# Substitutions in a nanobody against a WYL domain-containing protein

The target is a WYL domain-containing protein from Deinococcus wulumuqiensis.

Target sequence: MYQQRRNMRSEIIDAIGDKKIITFTYSGKHRKVEPHCLGENASGNIILRGYQIDGGSISREPEGWKLFKVEGISSLEILDADFDVRKDYKRNDSAMSKIISQI

Starting nanobody, numbered sequentially along the chain: DVQLVESGGGLVQPGGSLRLSCAASGDTIITYTLGWYRQAPGKQRELVATITDYDITKYADSVKGRFTISRDNAKNTVYLQMNSLRPEDTAVYYCNARDPVNEDSDEEYWGQGTLVTVSS

A model of the two together, with the target as the first chain:
């Protein structure tokens, strides 16, 4: 039996710190993402700021910056593949009232 | 829920400028991707410009270099500065909002539109 949500925050924190690409399912679509910042929004949701490099999208914009609720992430895998921090990445994400981990 | 109200449309001569505003109420727009769309008589609605909550902008080729989208989160408002206007820019301009955190659904909010007429 998976412990998806409890272990998932720790895995995302590790991936941010190690600058590792992650894959996961979100809204029924496979996502390949460069995780940059994890935090809490004003509603208390834990959210991930990542740059999606491959996969599907509900917004019909499959590549680019995304915000994901960790609660909606499943089947998380950390790949043995590094990424460079995106040049337009902004620290202290304004979508987050509290930062948990960031590059 | 978000309500969007556009303003700033009107009659302008070719080469002129207008600034459209879209005021949002009901919720803050700070995390939303915002856009301007337009629909000319007899034509399909088309994208003009978008701006993400991360301030990344995209423009239709037909307006690049002439139009600028911007947002003021403190006023809960998105703008479209339209310069060097041409008769083919004549259309009803609509404000659009999507919630980028909500990759769970395809919900959109639309304003009622503001008419821009570019004519001699």
């Amino acid at each position: 039996m998976y412990q998806q949500r409890r272990n998932m925050r720790s895995e995302i924190i590790d991936a941010i710190g190690d600058k590792k690409i992650i894959t996961f399912t979100y809204s029924g679509k496979h996502r390949k993402v460069e995780p940059h910042c994890l935090g809490e929004n004003a509603s208390g949701n834990i959210i991930l700021r990542g740059y999606q490099i491959d996969g599907g999208s509900i917004s019909r914009e499959p590549e680019g910056w995304k915000l994901f609720k960790v609660e909606g992430i499943s089947s998380l895998e950390i790949l043995d593949a590094d990424f460079d921090v995106r040049k337009d990445y902004k620290r202290n994400d304004s979508a987050m009232s509290k930062i948990i981990s960031q590059i | 829920d978000v309500q969007l109200v556009e303003s700033g449309g009107g009659l302008v001569q070719p080469g002129g400028s207008l600034r459209l505003s879209c005021a949002a109420s009901g919720d803050t727009i700070i995390t939303y991707t915002l856009g301007w769309y337009r629909q000319a008589p007899g034509k399909q609605r088309e994208l003009v410009a978008t701006i993400t909550d991360y301030d990344i902008t995209k423009y239709a080729d037909s307006v690049k270099g002439r139009f600028t989208i911007s947002r003021d989160n403190a006023k809960n408002t998105v703008y479209l500065q339209m310069n060097s206007l041409r008769p083919e820019d004549t259309a009803v301009y609509y404000c659009n909002a999507r919630d980028p955190v909500n990759e769970d659904s395809d919900e959109e909010y639309w304003g009622q539109g503001t008419l821009v007429t570019v004519s001699s």

All structures and outcomes here are computed predictions, and none has been measured in an experiment.

## Variant 1

Binder I30 grazes target S94, while binder E103 forms salt bridges with target R31 and K66 and also contacts Y26, S27, S57 and I58. What follows from I to K at position 30 and E to W at position 103?

Result: The pair is predicted to be harmful, so the starting design remains the baseline. No reliable pose emerges. Tryptophan cannot replace glutamate's salt bridges, a plausible cause, although the lysine may contribute.

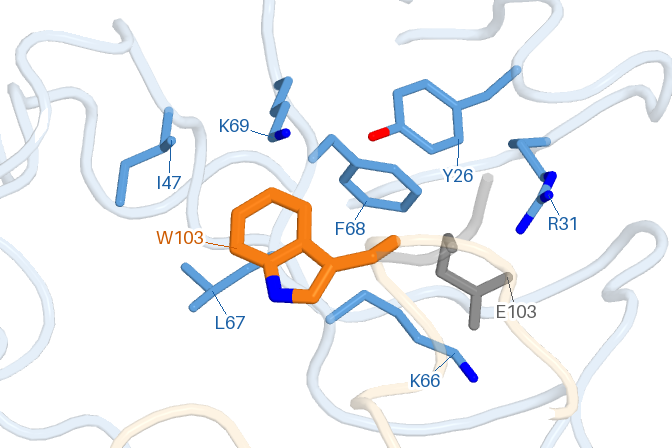
E to W at position 103 (old side chain gray, new orange), with target residues in blue, including Y26, R31 and K66. These views use one predicted model apiece and draw its polar contacts as dashes; the text goes by what most predictions agree on, which may be fewer bonds.

## Variant 2

Binder D53 pairs with target R49, binder D104 hydrogen-bonds to target Y26, and binder D106 brushes target I58. How does the design fare with D to T at position 53 and D to N at positions 104 and 106?

Result: The set is predicted to be harmless but is not adopted. The pose shifts, with binder T53 hydrogen-bonding to target R49 and resting against L67, and neither asparagine holding a contact. Binder V101 trades target L67 for a backbone bond to R31, and binder D27 pairs with target K69. These gains may offset the losses.

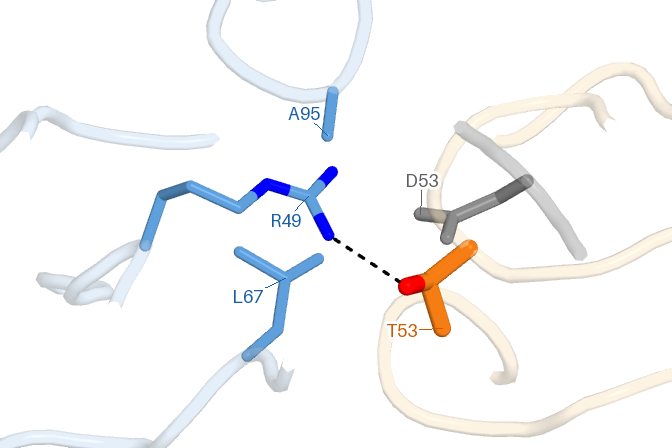
D to T at position 53, with target R49, L67 and A95.

## Variant 3

Binder Y54 lies against target R49, W65, Y89 and K90. Binder D55 pairs with that lysine, and binder D104 bonds to target Y26. What about Y to I at position 54, D to K at position 55 and D to V at position 104?

Result: This variant is inferior by the score and has no dependable pose. Losing the ring and placing a positive charge near target K90 could both hurt, but neither effect is isolated.

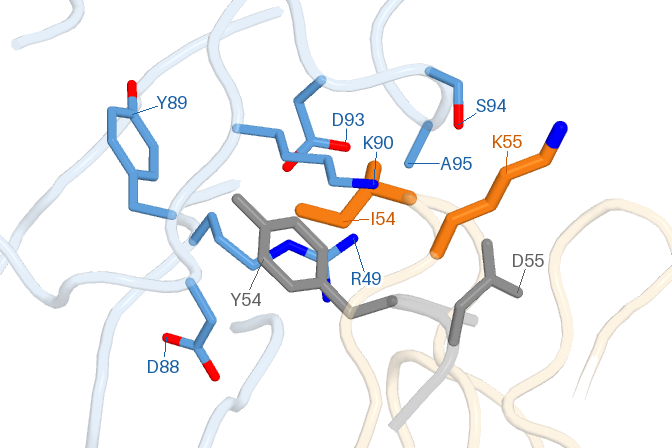
Y to I at position 54 and D to K at position 55, with target R49, Y89 and K90.

## Variant 4

Binder V101 rests on target L67, and binder N102 has no stable partner. What comes of V to L at position 101 and N to K at position 102?

Result: The variant ties with the baseline, which stays. Leucine reaches target I47, L67, F68 and K69, while the new lysine finds no lasting contact. This largely hydrophobic patch seems to accept a longer side chain without rewarding it.

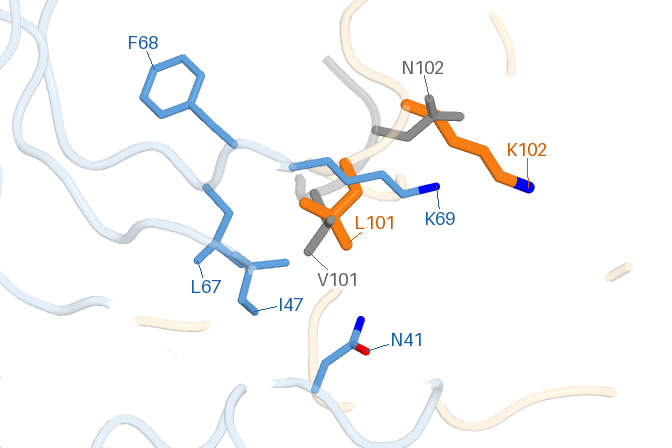
V to L at position 101 and N to K at position 102, with target I47, L67, F68 and K69.

## Variant 5

Besides packing, binder Y54 hydrogen-bonds to the backbone of target K90. Binder D104 bonds to target Y26, and binder D106 skims target I58. What is the effect of Y to F at position 54, D to N at position 104 and D to P at position 106?

Result: The combination is predicted to be harmful, and its pose is uncertain. Since variant 2 tolerates binder N104, the missing tyrosine hydroxyl or a proline-constrained loop is the likelier cause.

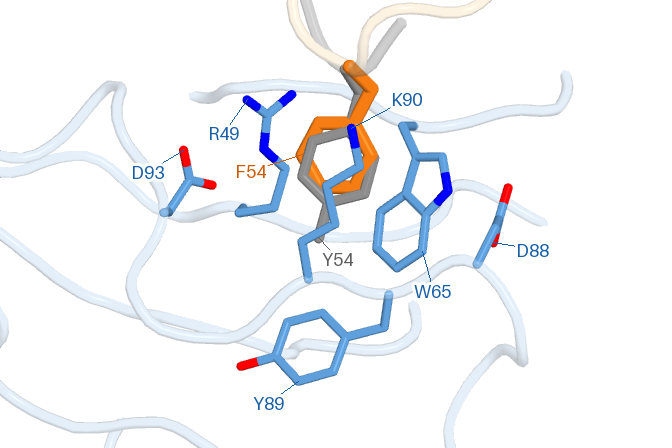
Y to F at position 54, with target R49, W65, Y89 and K90.

## Variant 6

Binder I30 and P100 lightly touch target S94 and L67 respectively, and binder R98 forms a salt bridge with target E61. What happens with I to N at position 30, R to H at position 98 and P to L at position 100?

Result: By the score, the variant is inferior. Without a trustworthy pose, contacts cannot show which substitution is responsible.

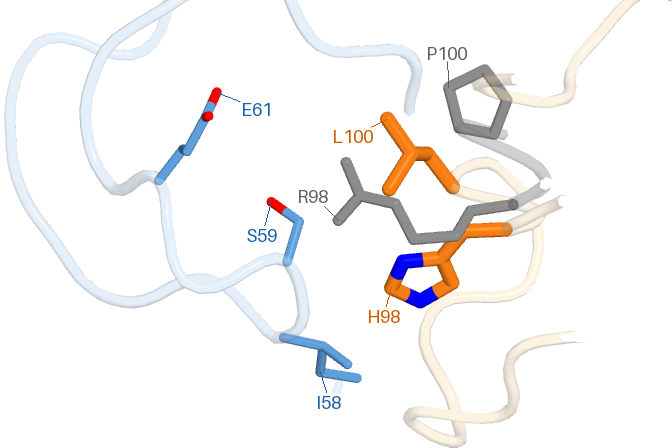
P to L at position 100 and R to H at position 98, with target I58, S59 and E61.

## Variant 7

In the binder's CDR3 loop, P100 grazes target L67 and D106 grazes target I58. How do P to A at position 100 and D to G at position 106 perform?

Result: The pair is predicted to be helpful and enters the baseline. Alanine still only grazes target L67, and glycine holds no contact. However, binder V101 gains a backbone hydrogen bond to target Y26, and binder D104 settles against target S27. A more flexible loop may seat these neighbours better.

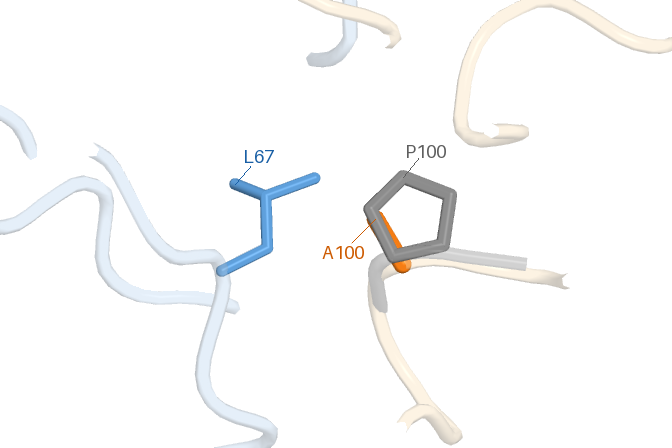
P to A at position 100, with target L67.

## Variant 8

Binder S105, also in CDR3, makes no consistent contact. Does S to T at position 105 matter?

Result: Threonine is superior by the score and is carried forward. It brushes target S27, binder D104 loses a hydrogen bond to that serine, and binder I30 now packs against target S94. So light a touch explains little, though the branched side chain may influence the loop's shape.

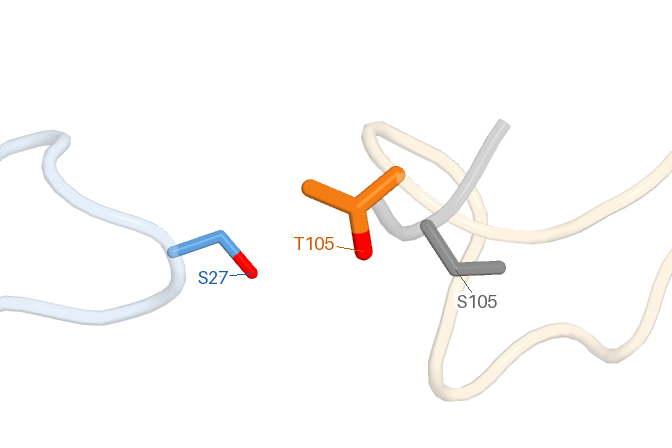
S to T at position 105, with target S27.

## Variant 9

Binder V101 now sits against target L67 and K69, with its backbone bonded to target Y26. What does V to I at position 101 do?

Result: The substitution is predicted to be harmful. Isoleucine keeps the same partners, so contacts do not explain it. Given leucine's acceptance in variant 4, shape probably matters more than size.

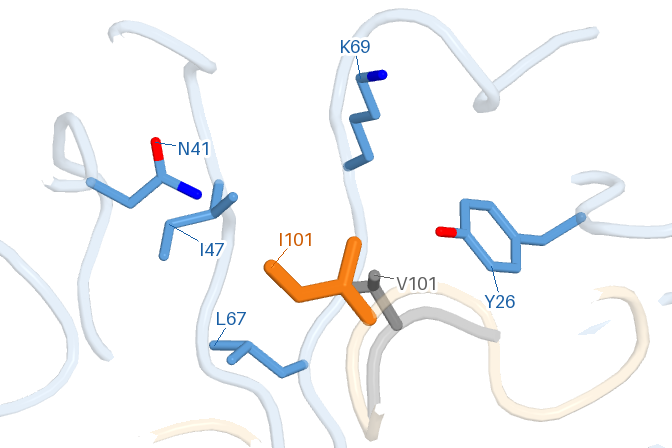
V to I at position 101, with target Y26, L67 and K69.

## Variant 10

Binder E103 forms a salt bridge with target K66. How does E to D at position 103 compare?

Result: Aspartate is inferior by the score. It only skims target S57, I58 and S59, and binder I30 loses its packing against target S94. The charge is unchanged, but a side chain one carbon shorter apparently cannot reach the lysine.

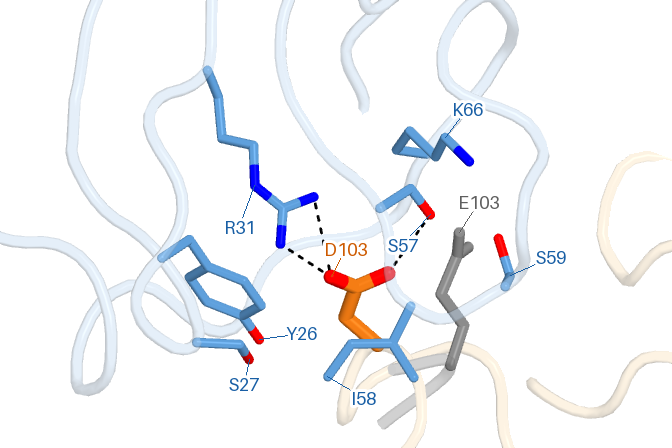
E to D at position 103, with target S57, I58, S59 and K66.

## Variant 11

In CDR2, binder D55 pairs with target K90 and binder I56 leans on target W65. What follows from D to Y at position 55 and I to Y at position 56?

Result: Together they are predicted to be harmful. Binder Y55 merely grazes target K90, while binder Y56 keeps target W65 and adds packing and a hydrogen bond with D88. Binder Y54 loses its backbone bond to target K90, and binder E103 leaves target K66 for R31, which binder D104 releases. These disturbances may outweigh the added contacts.

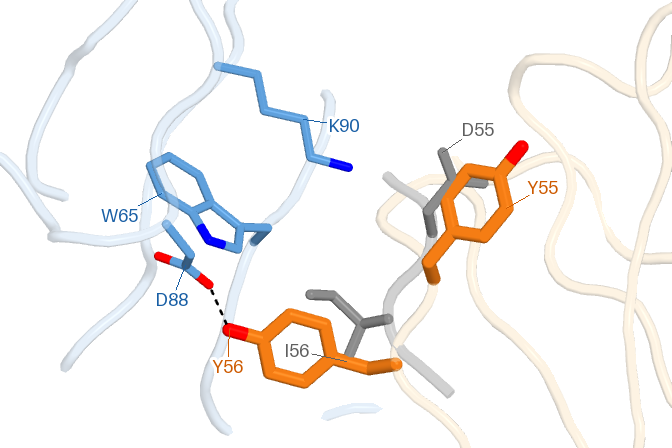
D to Y at position 55 and I to Y at position 56, with target W65, D88 and K90.

## Variant 12

Binder D104 now pairs with target R31 and lies against I58, while binder E108 has no regular partner. What about D to W at position 104 and E to R at position 108?

Result: The variant is far inferior by the score. Tryptophan only brushes target K69, binder E103 loses its bridge to target K66, and binder I30 slips off target S94. Making the loop bulkier and less negative probably suits this basic patch poorly.

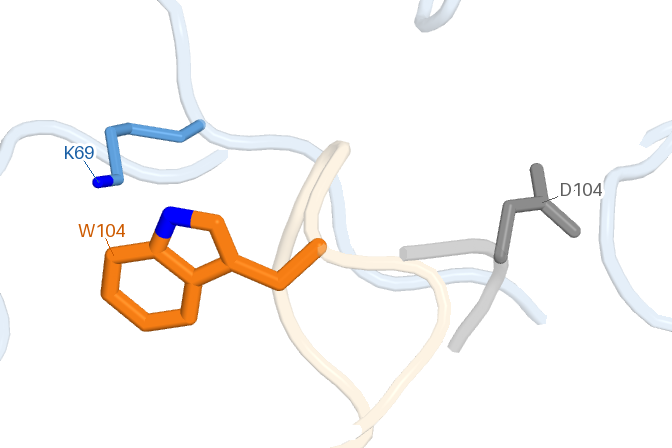
D to W at position 104, with target K69 and the old binder overlaid on the new pose.

## Variant 13

Binder I30, in CDR1, packs against target S94, and binder T105 lightly touches target S27. How do I to Y at position 30 and T to G at position 105 fare?

Result: They are predicted to be very harmful. The new tyrosine grazes target A95 and the glycine grazes target I58, while binder Y54 gains packing against target D93. Poorer CDR1 packing, a looser CDR3 or both could be responsible.

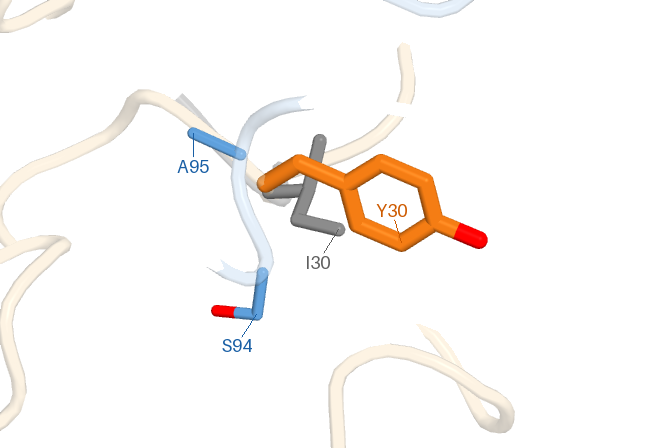
I to Y at position 30, with target S94 and A95.

## Variant 14

Binder T31 rests on target L67 and A95, binder Y54 nestles among target R49, W65 and K90, and binder T105 skims target S27. What comes of T to I at position 31, Y to P at position 54 and T to I at position 105?

Result: The score marks this variant as greatly inferior, and no reliable pose is found. Proline lacks tyrosine's aromatic ring, hydroxyl and backbone NH, making it the leading suspect, though it is not tested alone.

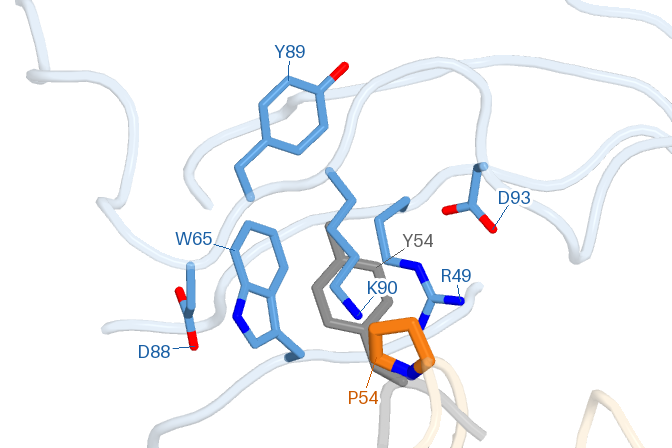
Y to P at position 54, with target R49, W65 and K90.

## Variant 15

Binder V101 contacts target L67 and K69 and bonds through its backbone to target Y26. What does V to L at position 101 do on its own?

Result: Leucine is predicted to be harmless, and the baseline keeps valine. The new residue adds target I47 but gives up the Y26 bond. Binder N102 bonds to target K69, and binder E103 bonds to the backbone of target I58 and takes over target R31 from binder D104. The exchanges appear to balance.

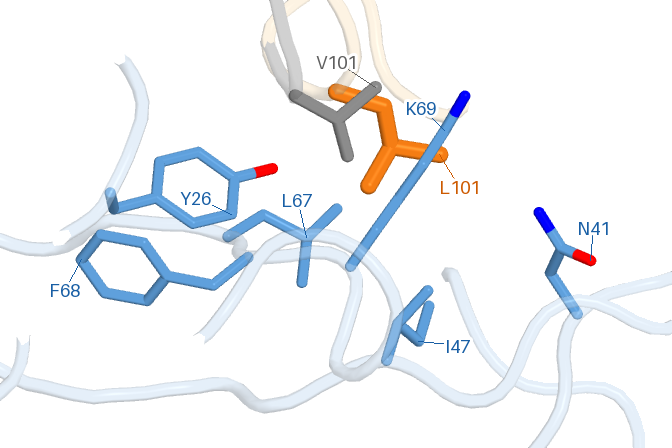
V to L at position 101, with target Y26, I47, L67 and K69.

## Variant 16

Binder D55 makes a salt bridge with target K90. What is the effect of D to N at position 55?

Result: The score is about level, and the baseline stands. Asparagine only brushes target K90, and binder Y54 loses its backbone bond to that residue. The salt bridge seems dispensable, perhaps because water competes for both charges.

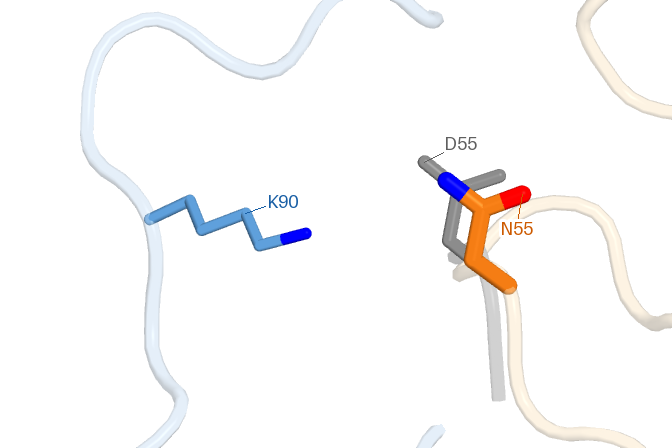
D to N at position 55, with target K90.

## Variant 17

Binder D55 pairs with target K90, binder R98 now lacks a stable partner, and binder T105 grazes target S27. What happens with D to Y at position 55, R to L at position 98 and T to N at position 105?

Result: The set is predicted to be helpful and becomes the baseline. Binder Y55 and N105 lightly touch target K90 and S27 respectively, binder L98 holds no contact, and binder I30 moves from target S94 to A95. These contacts do not explain the gain, and no single substitution can be credited. The acceptance of binder Y55 here suggests that variant 11 suffers from binder Y56 or from the adjacent tyrosines together.

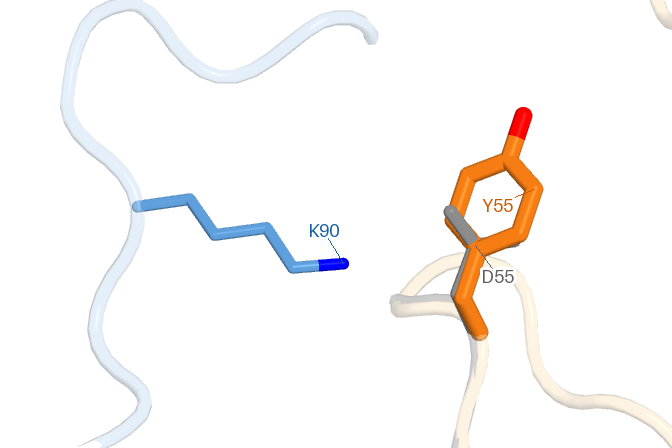
D to Y at position 55, with target K90.

## What the target wants

Variant 17 is the best design overall, far superior to the start by the score and with a confidently predicted interface. Its new residues are Y55, L98, A100, N105 and G106.

Final sequence: DVQLVESGGGLVQPGGSLRLSCAASGDTIITYTLGWYRQAPGKQRELVATITDYYITKYADSVKGRFTISRDNAKNTVYLQMNSLRPEDTAVYYCNALDAVNEDNGEEYWGQGTLVTVSS

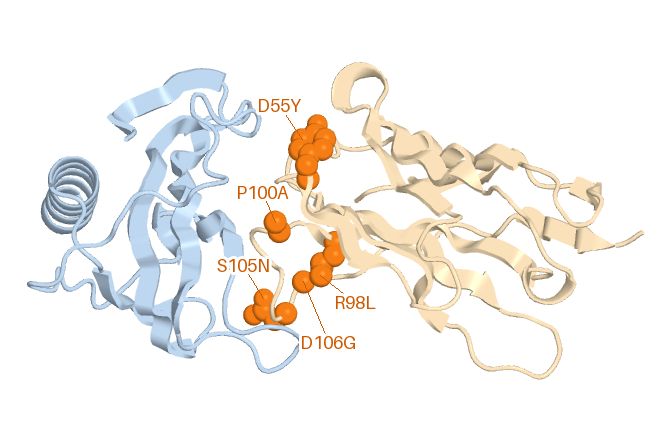
The final complex, with the target pale blue, the binder pale orange and side chains that differ from the start as orange spheres.

In CDR2, the predictions favor tyrosine at binder position 54, packed against target R49, W65 and K90 and hydrogen-bonded to K90. Every variant replacing it fares worse, though always alongside other substitutions. Binder D53 and K58 pair with target R49 and E61, whereas position 55 needs no charge. In CDR1, binder I30 and T31 supply packing against target A95 and L67.

In CDR3, the predictions favor valine or leucine at position 101 against target L67 and K69, and glutamate at position 103 to reach target K66. Binder D104 pairs with target R31, although asparagine is tolerated there in one combination. All the improvements come from new residues that scarcely touch the target, which suggests that loop shape matters.

The clearest things to avoid are isoleucine at position 101 and aspartate at position 103, each predicted to be harmful alone. Combined substitutions also argue, less firmly, against tryptophan at 103 or 104, tyrosine at 56, and replacing binder I30.